Designing a nanobody against a DsrE family protein

A phenylalanine in a loop, beside a histidine and a largely nonpolar stretch of helix, marks this site on a DsrE family protein from Pseudomonadota. The binder is a nanobody with three variable loops, CDR1 to CDR3. All structures and binding effects here are computed, and none is measured.

Target: MGTAKTLVVLGRHDHTEAMRVAAGLTIFGHAVRLILMGGPVADTPENAVQAESLELADVEPETTVPDQGLPYLDTAALAAALATAEAVISL

Starting nanobody: DVQLVESGGGSVQAGGSLRLSCAASGKILSIYSMGWFRQAPGKEREGVAAGIGGIDIKYYADSVKGRFTVSLDNAENTVYLQMNSLKPEDTALYYCAARALTRDSSGRPKVEYYWGQGTQVTVSS

Predicted starting complex, target first:
């Protein structure tokens, strides 16, 4: 078993599913980045569960949406994140 | 109250095959992922293979690619590991692991990690 792979999950269309999948990918010890796009994450009980799951998995979500209280990625930073990924999963 | 129960371990000669299965039981709302780890004597535990619930994403350690196949039956909360072309270096205690959505004592949904007790696989030359 080599070093953990770096995976990027993009939350384009389904933020809840993207959070769920990102947390699940950590079971094998992957370095997982979750980048939420398209708009703010809805304030729902289900998304609160996903946020807690991400915290337990040591995944800090990032966003391309300004002023969301999450680490922000502009276009250049997003491009850099994608360039370093060994795989990208878009959801 | 969630339990993972492995089965299918045993002894085979090199080149043989075994199929492991692991069923998760208890009050499980959803399986996020399930997979297999192994630990040989004197070595650290290592990830072998895993699947993600509800989506066809699978991961394999480099040492088992092409020989092992993981599958996840999301409806039965069961993960399988088909091990073909077994080698003596595959000898280990194989553990099932899961990340699953359950309810805590107050009834709130929560994601937790679960581990099985392990099943021994022994491959002799």
């Amino acid at each position: 078993m080599g070093t953990a792979k770096t995976l990027v999950v993009l939350g384009r269309h389904d933020h809840t599913e993207a959070m769920r999948v990102a947390a699940g990918l950590t079971i094998f010890g992957h370095a997982v980045r979750l980048i939420l796009m398209g708009g703010p994450v809805a304030d729902t009980p289900e998304n609160a569960v996903q946020a807690e799951s991400l915290e337990l998995a040591d995944v800090e979500p990032e966003t391309t949406v300004p002023d969301q209280g999450l680490p922000y990625l502009d276009t250049a930073a997003l491009a850099a994140a994608l360039a370093t990924a060994e795989a990208v999963i878009s959801l | 109250d969630v339990q993972l129960v492995e089965s299918g371990g045993g002894s085979v000669q090199a080149g043989g095959s075994l199929r492991l299965s692991c069923a998760a039981s208890g009050k499980i709302l959803s399986i996020y992922s399930m997979g297999w780890f192994r630990q040989a004597p004197g070595k650290e535990r290592e990830g072998v293979a895993a699947g993600i619930g509800g989506i066809d994403i699978k991961y394999y350690a480099d040492s088992v690619k092409g020989r092992f196949t993981v599958s996840l039956d999301n409806a039965e909360n069961t993960v399988y590991l088909q091990m073909n072309s077994l080698k003596p270096e595959d000898t280990a205690l194989y553990y099932c692991a899961a990340r699953a959505l359950t309810r805590d004592s107050s009834g709130r949904p929560k994601v937790e990690y679960y581990w099985g007790q392990g099943t021994q696989v022994t491959v002799s030359s």

Numbering runs sequentially along each chain. Each variant is compared with the template, the best design so far, and swaps always refer to the nanobody.

1. What does Y59N+A98T, in CDR2 and CDR3, do? Prediction: computed binding is essentially unchanged, and the template stays. Y59 lies against target L7, L25, F28 and H30. The smaller asparagine keeps F28 and hydrogen-bonds to H30, perhaps offsetting the lost packing. Position 98 only grazes target I27 either way.

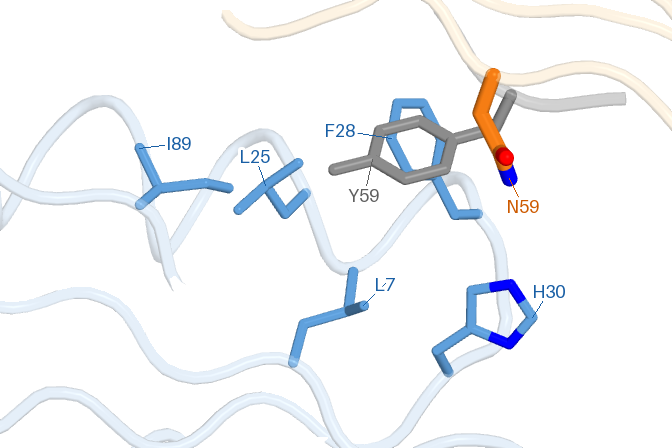
Y59N near target L7, L25, F28 and H30, with the old side chain gray, the new one orange and target residues blue. In every panel, a dashed line is a polar contact in that particular model; a bond that most other predictions lack is treated as absent in the text.

2. How does G53A+Y113L, in CDR2 and CDR3, fare? Prediction: predicted binding is stronger, and this becomes the template. Y113 has no stable contact, whereas leucine packs against target I27, a plausible hydrophobic gain. A53 keeps the backbone hydrogen bond to target R20. Nanobody I52 and I57 gain target F28, while K110 loses its salt bridge to target E52. Neither swap can be credited alone.

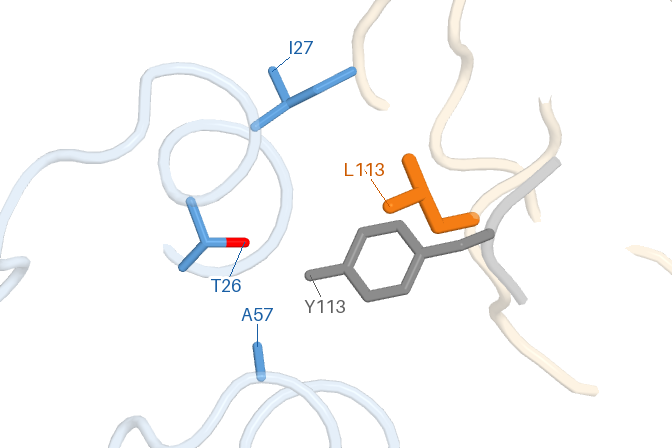
Y113L with target T26, I27 and A57.

3. What happens with L113H in CDR3? Prediction: modelled binding holds level, so leucine stays. Histidine also rests on target I27 and adds a hydrogen bond to its backbone. The pose shifts, however, and nanobody Y32 loses its packing on target R20 and trades a hydrogen bond to Q50 for one to S53. Gains and losses may cancel.

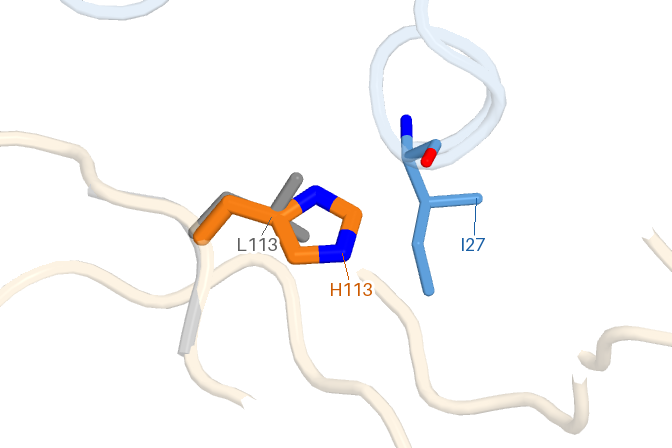
L113H beside target I27, with the old binder overlaid on the new pose.

4. What follows from L101V+L113F, both in CDR3? Prediction: the pair is predicted to diminish binding greatly and is dropped. Valine loses L101's faint touch on target V49, phenylalanine meets target I27 as leucine does, and nanobody I57 leaves target F28. These small contact changes do not explain so large a fall.

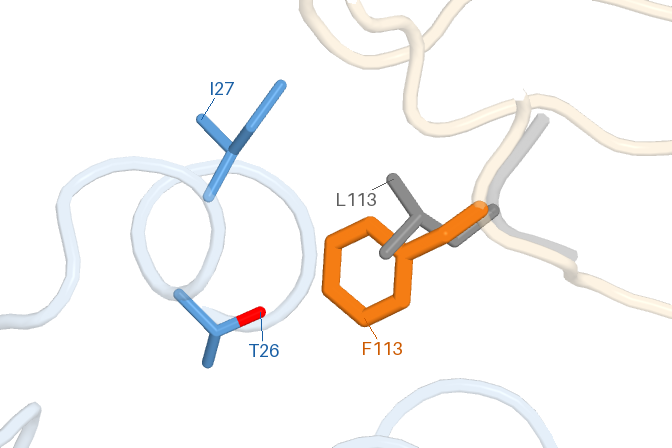
L113F with target T26 and I27.

5. What is the effect of G51V+A53D in CDR2? Prediction: predicted binding is weaker, and the template stands. Position 51 still just brushes target F28, and nanobody I57 loses that ring. D53 keeps the backbone bond to target R20, but no salt bridge appears. An unpaired charge or a valine crowding the loop could be responsible.

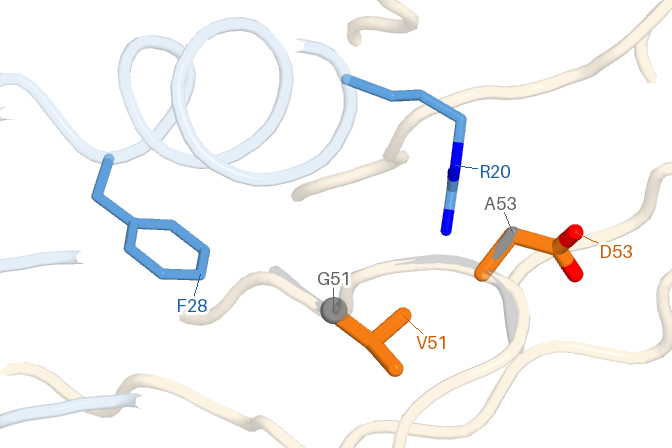
G51V+A53D with target R20 and F28.

6. How does Y32W+A97V, in CDR1 and CDR3, compare? Prediction: computed binding is much weaker, so both swaps are discarded. Y32 packs on target R20 and A23 and hydrogen-bonds to Q50. Tryptophan, larger and lacking a hydroxyl, meets A23 and S53 but gives up R20 and the bond. V97 presses on target I27 while framework F37 moves from I27 to F28, so either swap may disturb the fit.

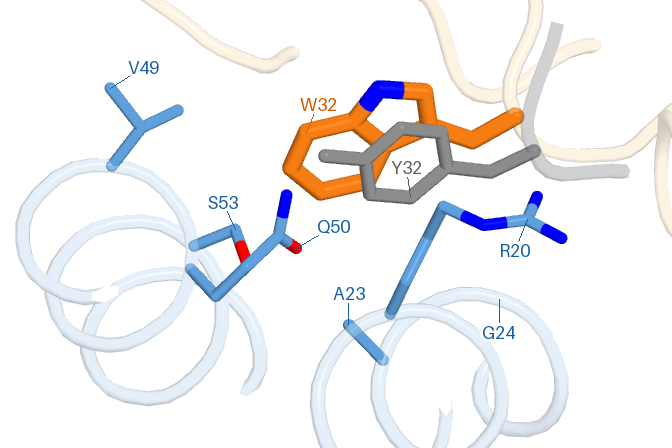
Y32W with target R20, A23, Q50 and S53.

7. What about Y32E+A50N, in CDR1 and CDR2? Prediction: the pair is expected to diminish binding and is set aside. Glutamate keeps target R20 and hydrogen-bonds to Q50 and S53, but loses the tyrosine's packing on A23. N50 adds target I27 to alanine's contact with F28, placing a polar amide against nonpolar groups. Nanobody R99 also switches its hydrogen bonding from target T26 to S53. The new bonds apparently fail to cover the costs.

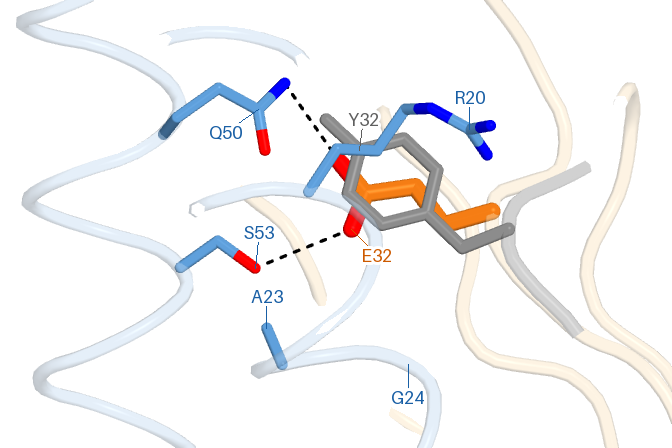
Y32E with target R20, A23, Q50 and S53.

8. What comes of A53P+P109L, in CDR2 and CDR3? Prediction: modelled binding is stronger, giving a new template. Proline retains the backbone bond to target R20 and may stiffen CDR2. P109 packs on target V49, whereas leucine lies against E52, presumably along its carbon stem. Nanobody I55 gains target V21, Y32 bonds to S53, and F37 takes up F28 as I52 and I57 release it. The share due to each swap is unknown.

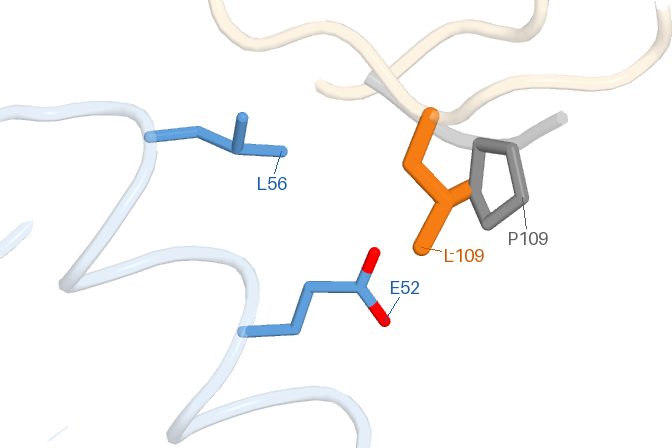
P109L with target E52 and L56, with the old binder overlaid on the new pose.

9. Where does I52L+L113E, in CDR2 and CDR3, lead? Prediction: predicted binding is far weaker, and the pair is rejected. L52 keeps isoleucine's contacts with target V21 and L25 and adds G24. E113 replaces leucine's packing on target I27 with only a glancing approach to T26 and I27. A charge beside this nonpolar patch is the likelier cause, though the swaps are not separated.

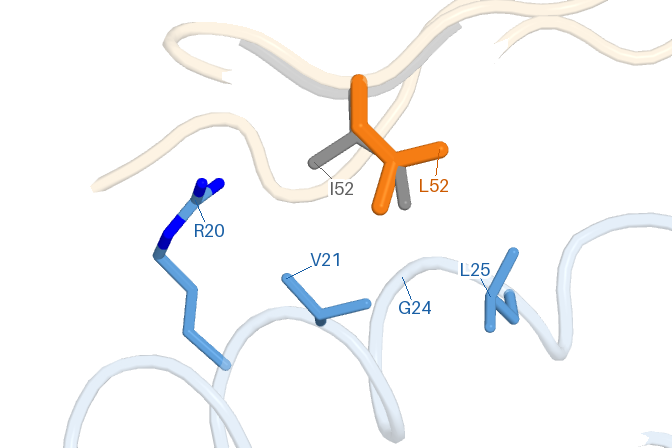
I52L with target V21, G24 and L25.

10. What does A50P+I55V do in CDR2? Prediction: it is predicted to diminish binding sharply and goes no further. P50 adds target L25 to F28, V55 keeps target V21, and nanobody L109 loses target E52. The contacts explain little, although proline lacks a backbone amide hydrogen and could disrupt the strand entering the loop.

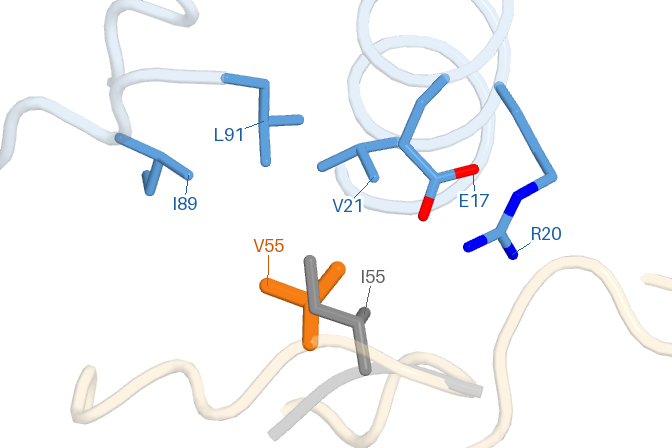
I55V with target E17, R20 and V21.

11. What is the result of Y32A in CDR1? Prediction: computed binding is much weaker, so tyrosine stays. Its ring spans target R20, A23 and S53, with a hydrogen bond to S53, while alanine scarcely reaches R20 and G24. This lone swap shows that the model depends heavily on the tyrosine side chain.

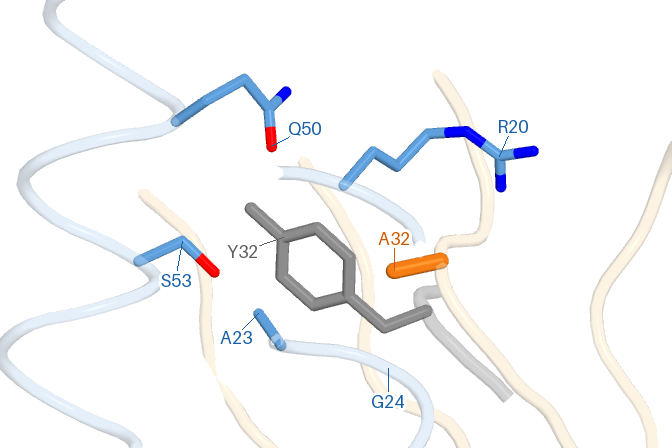
Y32A with target R20, A23, G24 and S53.

12. How does P53I+V111I, in CDR2 and CDR3, turn out? Prediction: expected binding is weaker, and the template is retained. The backbone bond from position 53 to target R20 survives again. V111 packs on target S53 and L56, whereas isoleucine meets L56 and A57. Losing S53 or proline's rigidity might account for the decline.

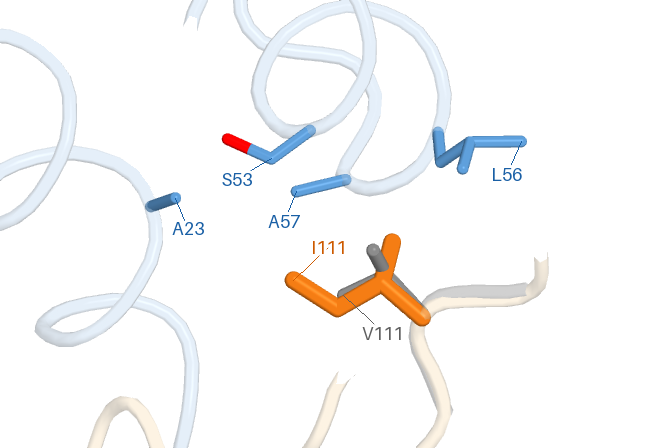
V111I with target S53, L56 and A57.

13. What happens with Y32R+G54N, in CDR1 and CDR2? Prediction: modelled binding is far weaker, and neither swap is kept. Arginine hydrogen-bonds to target Q50 and S53 but loses tyrosine's packing and brings positive charge near target R20. N54 skims target E17 and R20, where glycine skims R20. As with glutamate at 32, polar bonds seem a poor substitute for the ring.

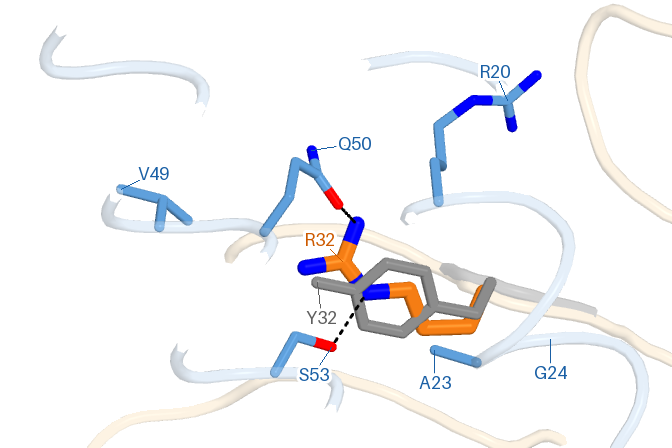
Y32R with target R20, A23, Q50 and S53.

14. What follows from S33D+I55L, in CDR1 and CDR2? Prediction: the pair is predicted to diminish binding severely and is discarded. In the template, S33 hydrogen-bonds to the backbone of target G24 and nestles against G24 and I27, while I55 touches target V21. The variant cannot be placed reliably, so its contacts are unknown. A larger, charged aspartate may not fit serine's close quarters.

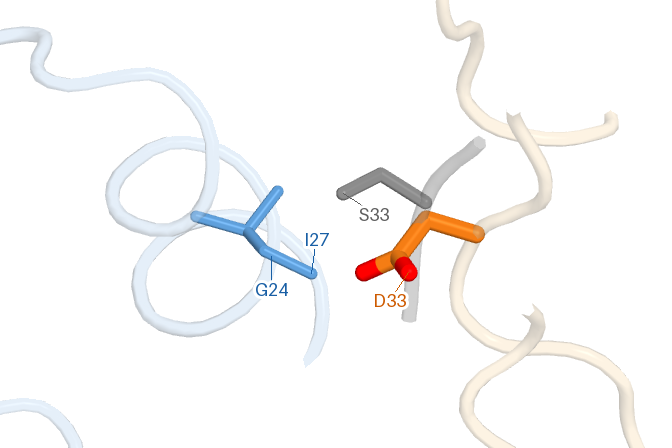
S33D with target G24 and I27.

15. How does I52V+V111A, in CDR2 and CDR3, fare? Prediction: computed binding is about the same, leaving the template in place. V52 keeps target L25 and exchanges V21 for G24 and F28. Alanine, like valine, reaches target S53 and L56. Both smaller side chains stay engaged, which may explain the tolerance.

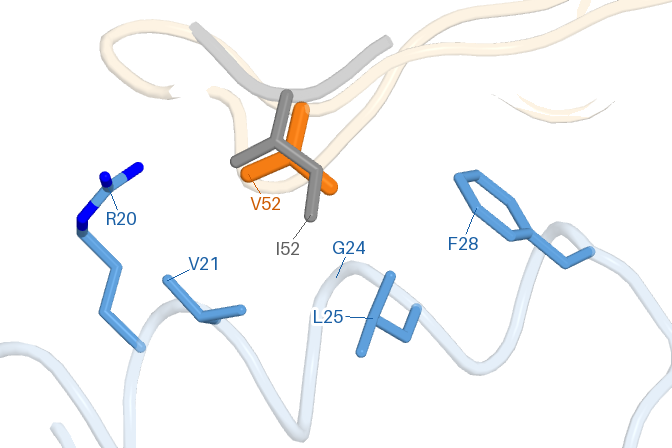
I52V with target V21, G24, L25 and F28.

16. What is the effect of V111F in CDR3? Prediction: the swap is predicted to boost binding and enters the template. Phenylalanine keeps valine's contacts with target S53 and L56 and extends to A23 and A57. Nanobody Y32 also gains packing on target G24 and Q50. The gain belongs to this swap, probably because the ring fills space among these helical residues.

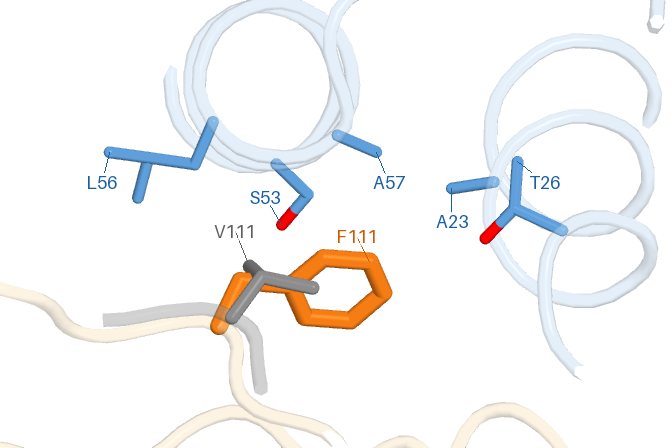
V111F with target A23, S53, L56 and A57.

17. What comes of Y32D+A98M, in CDR1 and CDR3? Prediction: predicted binding is much weaker, and the template stands. Aspartate keeps a hydrogen bond to target S53 but loses the one to Q50 and all of tyrosine's packing. M98 loses alanine's slight touch on target I27, and nanobody R99 moves from target T26 to S53. The missing ring is the likeliest cause, given Y32A.

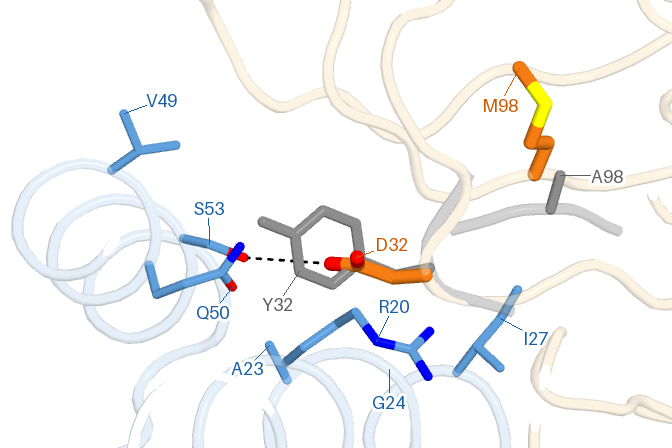
Y32D+A98M with target R20, I27, Q50 and S53.

The best design is variant 16, which carries G53P+P109L+V111F+Y113L. Its predicted binding is much stronger than the starting nanobody's, and its interface is modelled with confidence.

Final nanobody: DVQLVESGGGSVQAGGSLRLSCAASGKILSIYSMGWFRQAPGKEREGVAAGIPGIDIKYYADSVKGRFTVSLDNAENTVYLQMNSLKPEDTALYYCAARALTRDSSGRLKFELYWGQGTQVTVSS

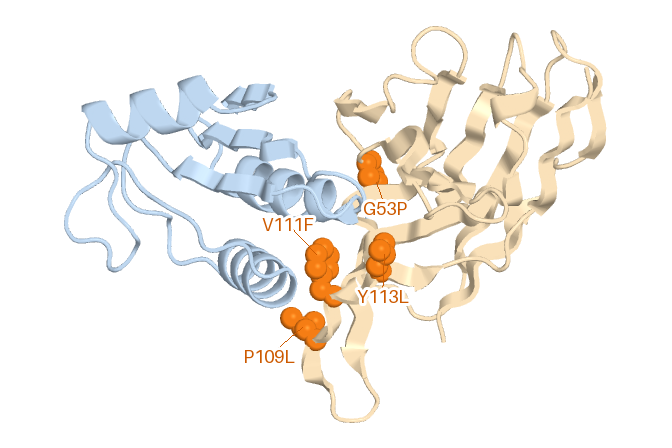
The final complex, with the target pale blue, the nanobody pale orange and side chains that differ from the start as orange spheres.

For this target, the predictions favor broad packing with a few well-placed hydrogen bonds. They favor tyrosine at nanobody position 32, covering target R20, A23 and G24 and bonding to Q50 and S53, and phenylalanine at 111, against A23, S53, L56 and A57. Single swaps support both choices. Leucine or histidine at 113 suits target I27.

Paired swaps give less certain support to a small serine at 33 beside target G24, proline at 53 with its backbone bond to R20, and leucine at 109 against E52. Nanobody F37, A50 and Y59 surround target F28, while aliphatic side chains at 52, 55 and 57 cover target V21, L25 and I89. The predictions argue against replacing Y32 and, more tentatively, against acidic residues at 33, 53 or 113, proline or asparagine at 50, and trading nonpolar packing for extra hydrogen bonds.